Researcher: The target is zebrafish WD repeat domain-containing protein 83: MAFPQPRPQAPQLPQHLWRTVDCQQGAVRAVRFNADGNYLLTCGSDKSLKLWSVSRGTLLKTYSGHGYEVLDADGSYDNSQLCSCSSDKTVILWDVASGQVTRKLRGHAGKVNCVQFNEEATVMLSGSIDGTVRCWDTRSRRMEPIQILDESQDGISSLKVSEHELLTGSVDGRVRRYDLRMGQLQVDYIGSPITCVCFSRDGQCTLSSSLDSTVRLLDKSTGEMLGEYSGHVNKGYKLDCCLTDKDTHVLSCSEDGHVYYWDLVEGSLTLKLPVGKAVVQSLSFHPTEPRLLTSMEGRVQVWGAEPEDAAENES

The starting binder is a nanobody: QVQLVETGGGLVQPGGSLRLSCTASGFTFSRYAMNWVRQAPGKGLEWLSEINYRGSNTKYADSVKGRFTISRDNAKNTLYLQMNSLQPDDTAVYFCAKRFTYYYTGSTLEVTFDYWGQGTQVTVSS

The predicted pose of the binder on its target:
């Protein structure tokens, strides 16, 4: 009847470097876990998208077809498809296994900053500096968007999809949440240009980062600001923010070469993770484990909650 | 029991000025971005202005930009709208609002909101 006793735990935070990947893609503009967290995507200024094994750190495939730098990407839930967006004003749907372009979707009038599948991968959503979000049917041969959302008064910097909801961040300083089934839109005014938005894991809150060097947590249903996190530097770059796998901490990239961690409830700085001496451009948190990806210049780093010696047994 | 109480409306001549106030209760005012909207007779709601949590950023509709100024005093739970150079087409009931919801009706974007008072009437007549 021996069983491990649960003990009070400090939150397990990814602070130990496990792996560095030199992507050979120029600057890596975005790094993303796939849906199950076993693979990662790197979006290169050299116009390439690459897929990597997280556990082995090995390149699995290179996707070439964009005419300018790749700015964001996402993987479908079943790992069969990828989508990507670029300064070339296009969205590309890829077949993962063959590496072939399934569709190259045009229509945005400016560079496309963000892209994501919905949960079922029946739709891709893209956001552009042209101020629109466009919805594309993945199953149709039609090359026109099935819907265009143009409520924004300035460029779209970030979008996230959860269930039937779409969350967008705009340079106009507003976070918008669309209920796509009911045709409703709620608007929260942050004030400064938004760089990243996301939902909390429990779906009850939204998080936004903005160019006033502040990350804010809002109650989704009321718009109440529940937390305000600062001390990092975000003044000129589209930097990522997120919540940890268990919604215990808020993270942000920073122009000073760190990833900042704040306690969600207390709002106090918990960790200032030194990544390097350049802008930390992008981050991605593992869906279910305390594991973090960071990008800085042309390198991606994988961080875990335990020292590298323990991590070597997992590969 | 959220309450928003607008005051400061009245009758003015074209070119005149008014300052509207909105006193908030029943919620933590400083934790919300706030808005001014208006409804002219026989017309729908028109968004005018918004201000963020601390008052550091503001936005205005083109129709009022340069003439109206939104501000807030979080210590007094009060939102303000200074209106200058008023014209007859500024005649409306003015409401302050927290967050409100937009709905599509066909191709038209409509507005409703959950938190308003009776508003304050502004009449600009020559």
């Amino acid at each position: 009847m021996a069983f491990p006793q649960p003990r009070p735990q400090a939150p397990q935070l990814p602070q130990h470097l496990w792996r560095t990947v030199d992507c050979q893609q120029g600057a890596v503009r975005a790094v993303r876990f796939n849906a199950d967290g076993n693979y990662l995507l790197t979006c290169g200024s050299d116009k390439s998208l690459k897929l990597w094994s997280v556990s082995r750190g090995t390149l699995l495939k290179t996707y070439s077809g964009h005419g300018y730098e790749v700015l964001d990407a996402d993987g479908s839930y079943d790992n069969s498809q990828l989508c990507s967006c670029s300064s070339d004003k296009t969205v590309i749907l890829w077949d993962v296994a063959s590496g072939q372009v399934t569709r190259k979707l045009r229509g945005h009038a400016g560079k496309v900053n963000c892209v994501q599948f919905n949960e079922e991968a029946t739709v891709m959503l893209s956001g552009s500096i042209d101020g629109t979000v466009r919805c594309w049917d993945t199953r149709s041969r039609r090359m026109e968007p099935i819907q265009i959302l143009d409520e924004s008064q300035d460029g779209i910097s970030s979008l996230k999809v959860s269930e039937h909801e779409l969350l967008t961040g705009s340079v106009d300083g507003r976070v918008r949440r669309y209920d796509l089934r009911m045709g409703q839109l709620q608007v929260d005014y942050i004030g400064s240009p938004i760089t990243c938005v996301c939902f909390s894991r429990d779906g009850q809150c939204t998080l936004s980062s903005s160019l006033d060097s502040t990350v804010r947590l809002l109650d989704k249903s009321t718009g109440e600001m529940l937390g305000e996190y600062s001390g990092h530097v975000n003044k000129g770059y589209k930097l990522d923010c997120c919540l940890t796998d268990k919604d215990t901490h808020v993270l942000s990239c920073s122009e000073d070469g760190h990833v900042y961690y704040w306690d969600l409830v207390e709002g106090s700085l918990t960790l200032k993770l030194p990544v390097g001496k350049a802008v930390v451009q992008s981050l991605s948190f593992h869906p279910t484990e305390p594991r973090l990806l960071t990008s800085m210049e042309g390198r991606v780093q994988v961080w875990g909650a335990e020292p590298e010696d323990a991590a070597e047994n997992e590969s | 029991q959220v309450q928003l109480v607008e005051t400061g409306g009245g009758l003015v001549q074209p070119g005149g000025s008014l300052r509207l106030s909105c006193t908030a209760s029943g919620f933590t005012f400083s934790r919300y971005a706030m808005n001014w909207v208006r409804q002219a007779p026989g017309k729908g709601l028109e968004w005018l202005s918004e201000i963020n949590y601390r008052g550091s950023n503001t936005k205005y509709a083109d129709s009022v930009k340069g003439r109206f100024t939104i501000s807030r005093d979080n210590a007094k739970n009060t939102l303000y709208l200074q209106m200058n150079s008023l014209q007859p087409d500024d005649t409306a009931v003015y409401f302050c609002a927290k967050r409100f919801t937009y709905y599509y009706t066909g191709s038209t974007l409509e507005v409703t909101f959950d938190y308003w008072g009776q508003g304050t009437q502004v009449t600009v007549s020559s």

Where do they meet?

Modeller: The binder's three CDR loops cover the target strand around Q184 to Y189 and the loop from K220 to M225. Numbering is sequential, with no antibody scheme. All structures and outcomes here are computed, not measured.

Researcher: Binder N57, in CDR2, rests against target Y189 and G191. N57->S: keep or toss?

Modeller: Toss; predicted binding is probably worse. Serine hydrogen-bonds to both residues, but binder T58 loses its backbone bond to Y189 and some CDR3 contacts go, which may outweigh the gains.

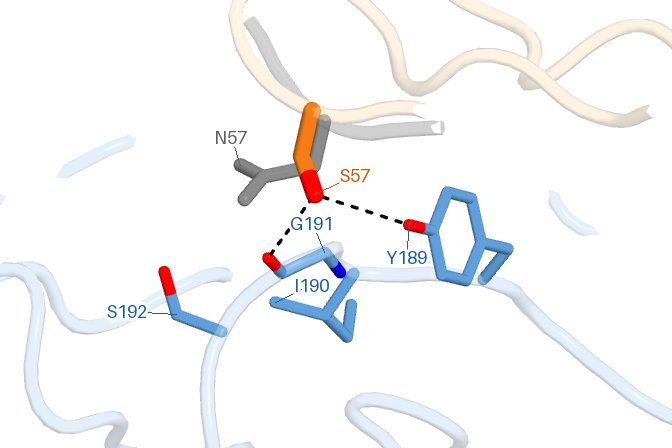
N57->S, with the old side chain gray, the new one orange and target Y189 to S192 blue. Throughout, dashed lines are the polar contacts of just the one model drawn; the text goes by what most predictions agree on, which may be fewer bonds.

Researcher: Binder K59 touches target Y189. In CDR3, Y104 bonds to target E151 and G183, and L109 grazes E151. Your verdict on K59->S/Y104->K/L109->W: help, hindrance or neither?

Modeller: Neither, by prediction, so the starting design stays. Serine bonds to target R174, while tryptophan covers G183 to L185 and bonds to E151. Position 104 loses its own E151 bond, so the changes may cancel.

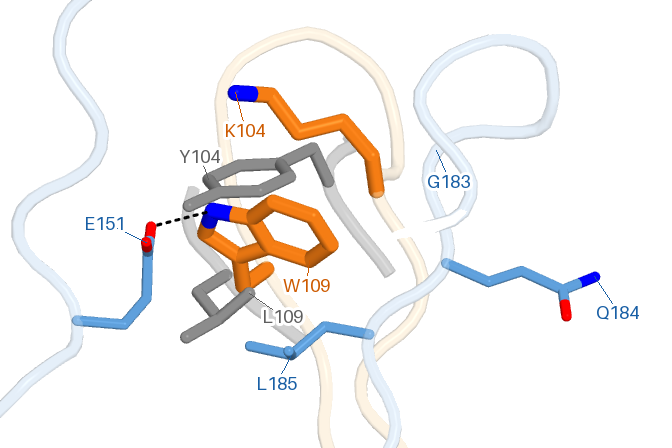
Y104->K/L109->W beside target E151 and G183 to L185.

Researcher: Binder R99, in CDR3, forms a salt bridge with target D188 and bonds to Q186 and the K220 and S221 backbones. Could R99->Y boost affinity?

Modeller: No, predicted binding falls sharply, so arginine stays. Tyrosine keeps the Q186 bond but loses the bridge and backbone bonds, which probably depend on arginine's charged, hydrogen-donating tip.

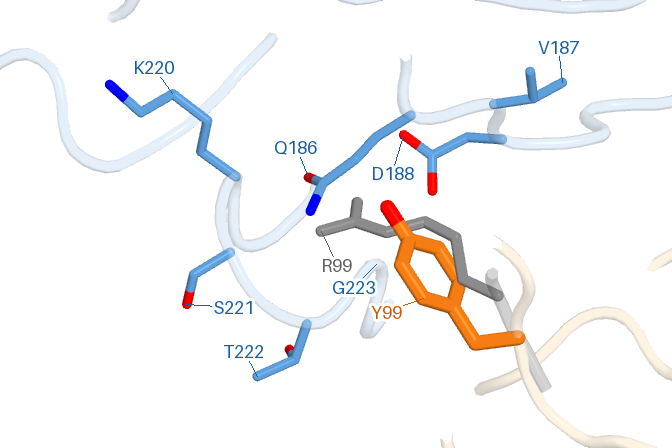
R99->Y among target Q186, D188 and K220 to G223.

Researcher: Does K59->S alone undermine what CDR2 does well, given the lysine's contact with target Y189?

Modeller: No, it builds on it: predicted binding improves, making this the current lead. Serine still touches Y189 and adds a hydrogen bond to target R174. Removing a positive charge near that arginine may also help.

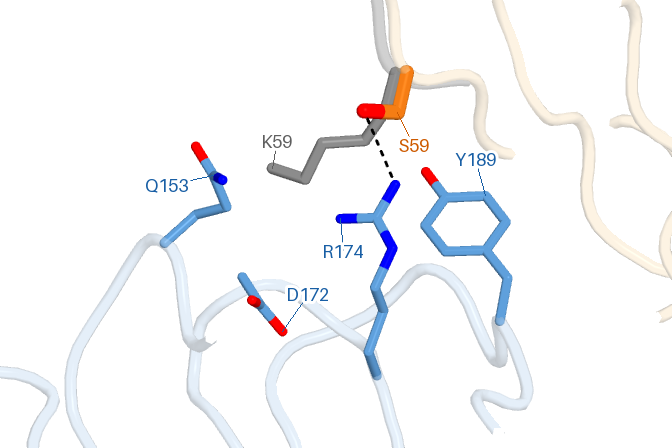
K59->S near target D172, R174 and Y189.

Researcher: In the current lead, N57 touches target Y189 and G191, and L109 has no stable contact. Would N57->Y/L109->W be a step backward?

Modeller: More like standing still in the predictions, so neither is adopted. Tyrosine also reaches target S192 and tryptophan covers G183 to L185, but losses elsewhere, including binder Y104's bond to E151, may offset that.

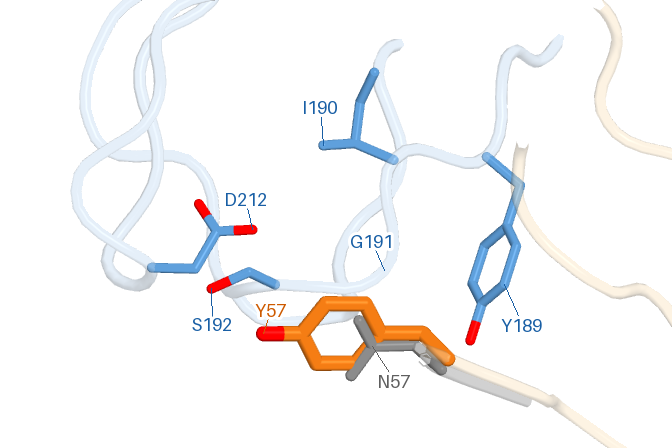
N57->Y beside target Y189 to S192 and D212.

Researcher: Binder Y103 leans on target Q184, while L109 remains unengaged. Y103->T/L109->W: keep or toss?

Modeller: Either; modelled binding is about the same, and the current lead stands. Tryptophan bonds to target E151 and extends to Y178, but threonine only brushes G183 and Q184, and binder Y104 loses its E151 bond. It looks like an even trade.

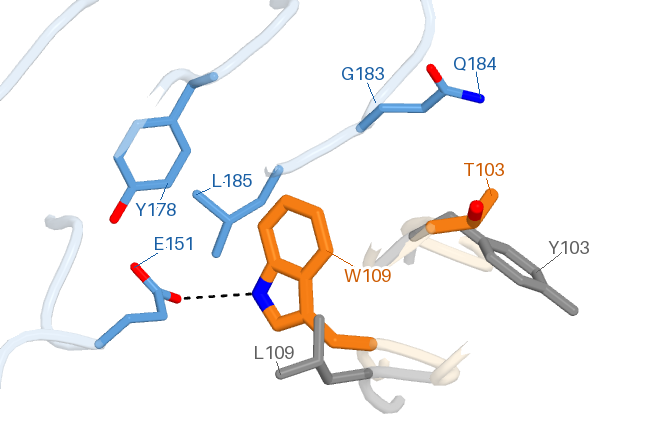
Y103->T/L109->W with target E151, Y178 and G183 to L185.

Researcher: Binder T108 has no regular partner either. What is your verdict on adding it to that pair, as Y103->T/T108->K/L109->W?

Modeller: Neither help nor hindrance is predicted, so nothing carries forward. The lysine finds no lasting contact, and the other two behave much as before.

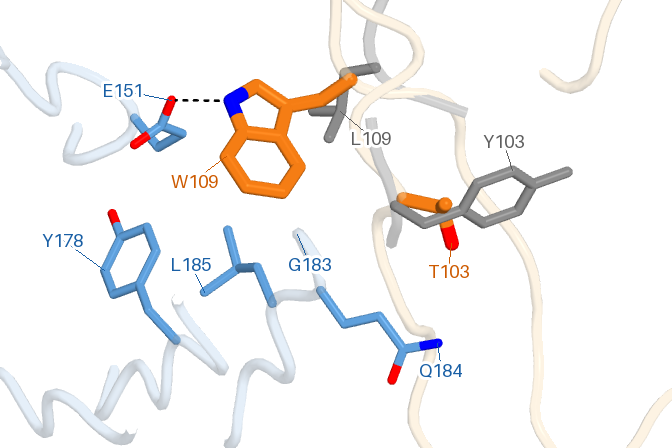
Y103->T/L109->W near target E151, Y178 and Q184.

Researcher: Binder N57 lies against target Y189 and G191; V111, in CDR3, has no consistent contact. Could N57->S/V111->I boost affinity?

Modeller: No, binding is expected to stay level, and the current lead remains. Serine adds a bond to the G191 backbone, apparently worth little here, and isoleucine does not engage the target.

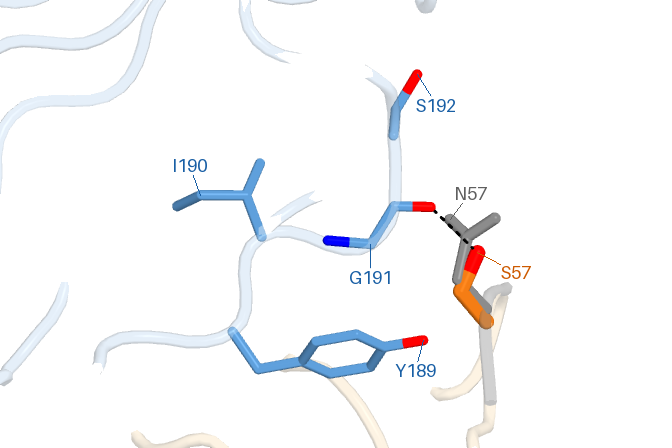
N57->S alongside target Y189 to S192.

Researcher: Binder Y104 bonds to target E151 and both lies against G183 and pairs with its backbone. Does Y104->N undermine that?

Modeller: Yes, computed binding worsens, so it is dropped. Asparagine keeps both hydrogen bonds but no longer sits snugly on G183, and binder R99 slips off target G223. The lost packing may be the cost in this design.

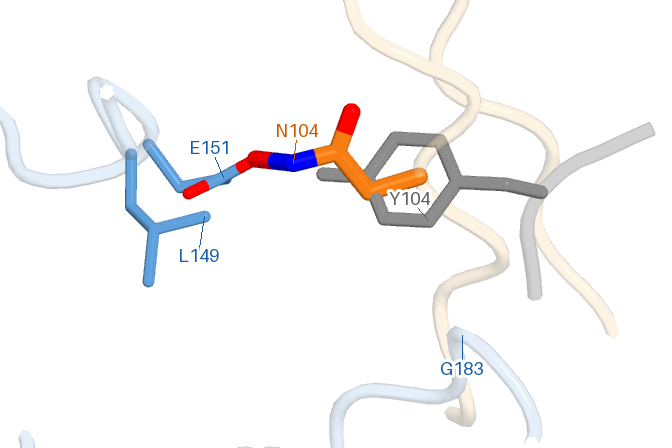
Y104->N near target L149, E151 and G183.

Researcher: Binder N35, in CDR1, and L109 lack stable contacts; N57 touches target Y189 and G191, and Y104 holds E151 and G183. Would N35->Y/N57->Y/Y104->K/L109->W be a step backward?

Modeller: No, a slight predicted step forward, and all four enter the current lead. Binder Y57 extends to target S192 and D212, and Y35 grazes V187 and Y189. Binder K104 keeps the G183 contacts, while W109 takes over the E151 bond. No single substitution can be credited.

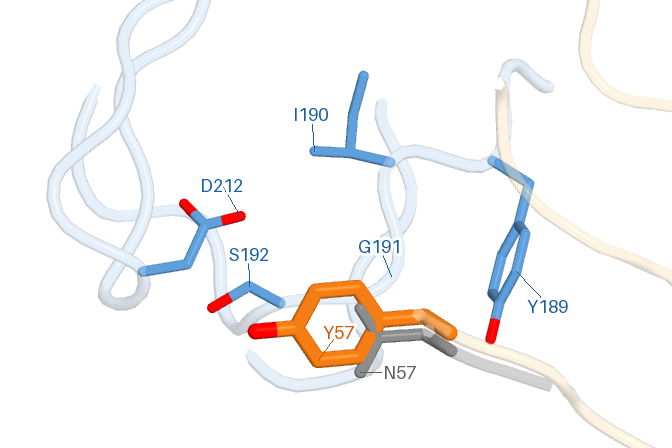
N57->Y with target Y189, G191, S192 and D212.

Researcher: Binder N52, in CDR2, touches target Y189 and bonds to the I190 backbone. Binder Y102, in CDR3, lies on target L185 and V187. N52->Y/Y102->I: keep or toss?

Modeller: Toss; predicted binding is far worse. Tyrosine bonds to target R216 and E228 but gives up the I190 bond and Y189 contact. Isoleucine retains backbone pairing with L185 but loses V187, and binder R31 loses its salt bridge to target E224. A poorer fit along the strand is plausible, though either substitution could be responsible.

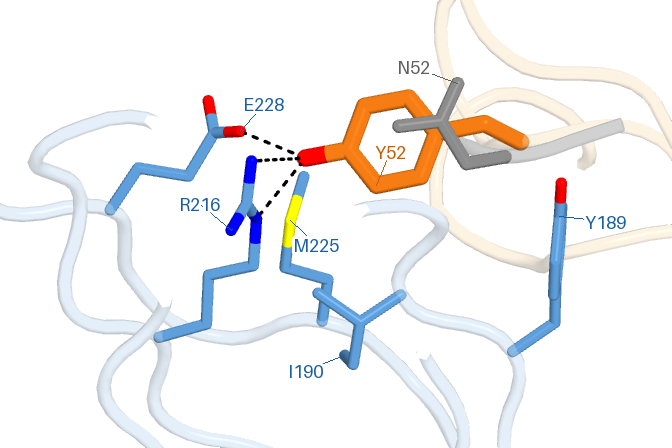
N52->Y among target Y189, I190, R216 and E228.

Researcher: Binder Y57 spans target Y189, G191, S192 and D212; binder Y103 touches Q184, and V111 is unengaged. Is Y57->S/Y103->T/V111->Y a help, a hindrance or neither?

Modeller: A slight help, as modelled, and it becomes the current lead. Serine bonds to the G191 backbone, and binder T101 settles against Q184 as position 103 withdraws. Y111 finds no steady partner. The contacts do not single out a cause.

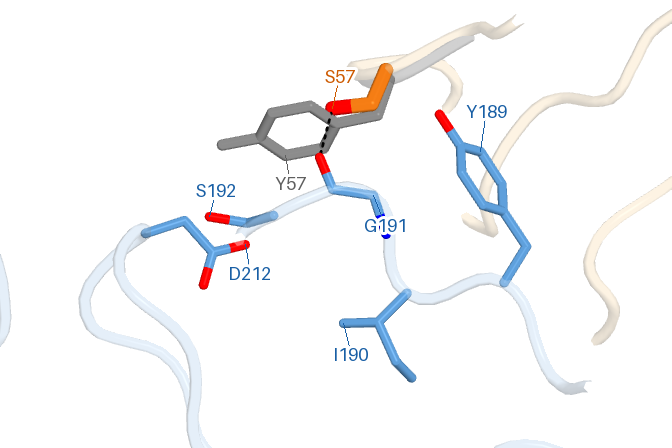
Y57->S beside target Y189 to S192 and D212.

Researcher: Binder S59 bonds to target R174 and touches Y189, while Y111 stays unengaged. Could S59->K/Y111->I boost affinity?

Modeller: No, predicted binding dips slightly, so both are dropped. Lysine touches target D172 and Y189 but forfeits the R174 bond, and isoleucine makes no lasting contact. That fits the earlier preference for serine, although position 111 may contribute.

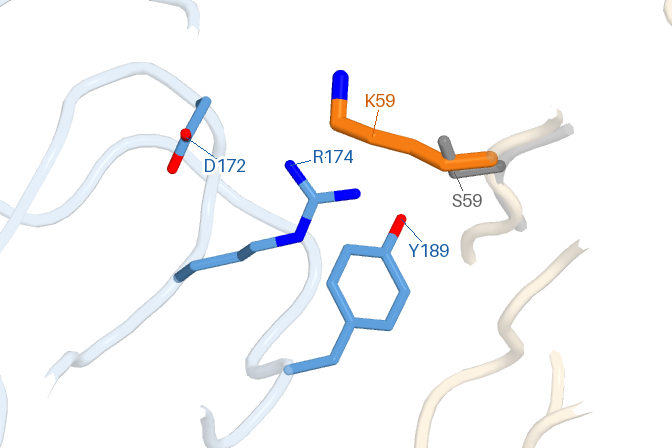
S59->K near target D172, R174 and Y189.

Researcher: Binder R99 still links target Q186, D188, K220 and S221. Does R99->T undermine the current lead?

Modeller: Yes, modelled binding weakens, and arginine stays. Threonine bonds to the target's T222 backbone but loses all those links. As with tyrosine, a neutral side chain seems unable to replace them.

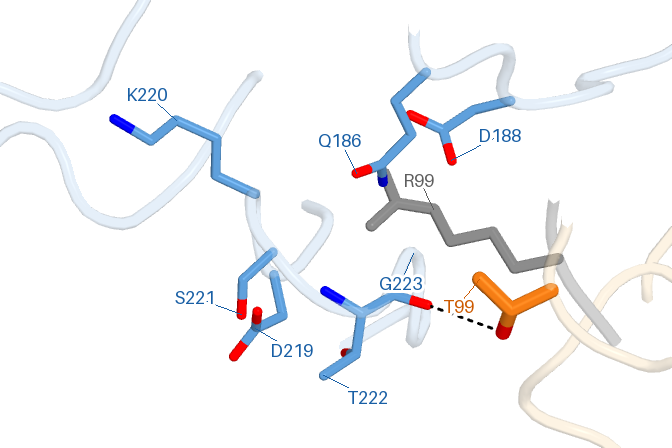
R99->T among target Q186, D188 and D219 to G223.

Researcher: Binder S57 touches target Y189 and bonds to G191, and K104 pairs with the G183 backbone. Would S57->Y/K104->Y be a step backward?

Modeller: Yes, predicted binding worsens, so neither is kept. The tyrosines regain packing against target S192, D212 and G183, but binder Y53 loses target I190, and binder T101 loses Q184 and its Q186 bond. The rings may unsettle their neighbours in this setting.

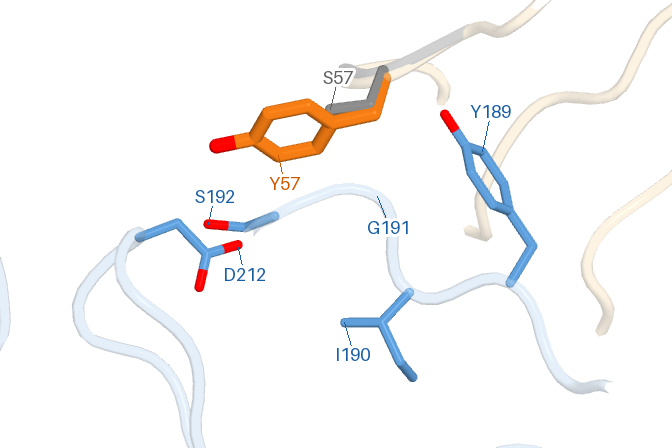
S57->Y beside target Y189 to S192 and D212.

Researcher: Which design comes out best overall?

Modeller: The one carrying N35->Y/N57->S/K59->S/Y103->T/Y104->K/L109->W/V111->Y, predicted to bind far better than the start: QVQLVETGGGLVQPGGSLRLSCTASGFTFSRYAMYWVRQAPGKGLEWLSEINYRGSSTSYADSVKGRFTISRDNAKNTLYLQMNSLQPDDTAVYFCAKRFTYTKTGSTWEYTFDYWGQGTQVTVSS

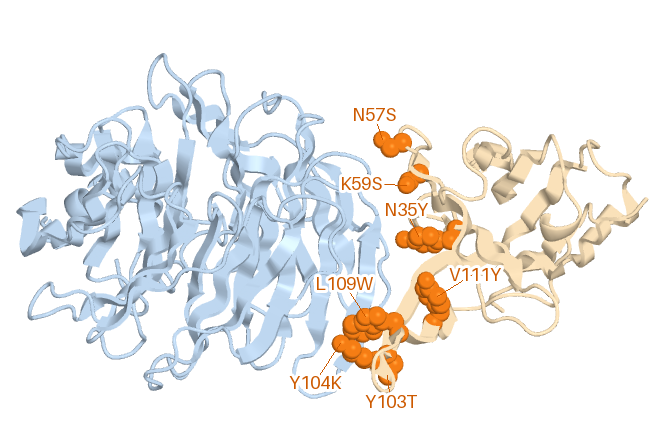
The final complex, with the target pale blue, the binder pale orange and side chains that differ from the start as orange spheres.

Researcher: What does this target want from a binder?

Modeller: The predictions favor arginine at binder position 99, joining target D188 to the K220 and S221 backbones, and a small, neutral hydrogen-bonding serine at 59, facing target R174. Single substitutions support both.

They also favor keeping binder N52 and Y102 together along the target strand. The best model pairs the backbones of binder 102 and 104 with target L185 and G183, and has salt bridges from binder R31, E50 and R54 to target E224, R174 and E228, respectively. Binder S57, K104, W109 and the other retained changes come out ahead only in combinations.

The predictions argue against replacing binder R99, restoring lysine at 59, putting asparagine at 104, or assuming that a bigger ring helps because it touches more of the target.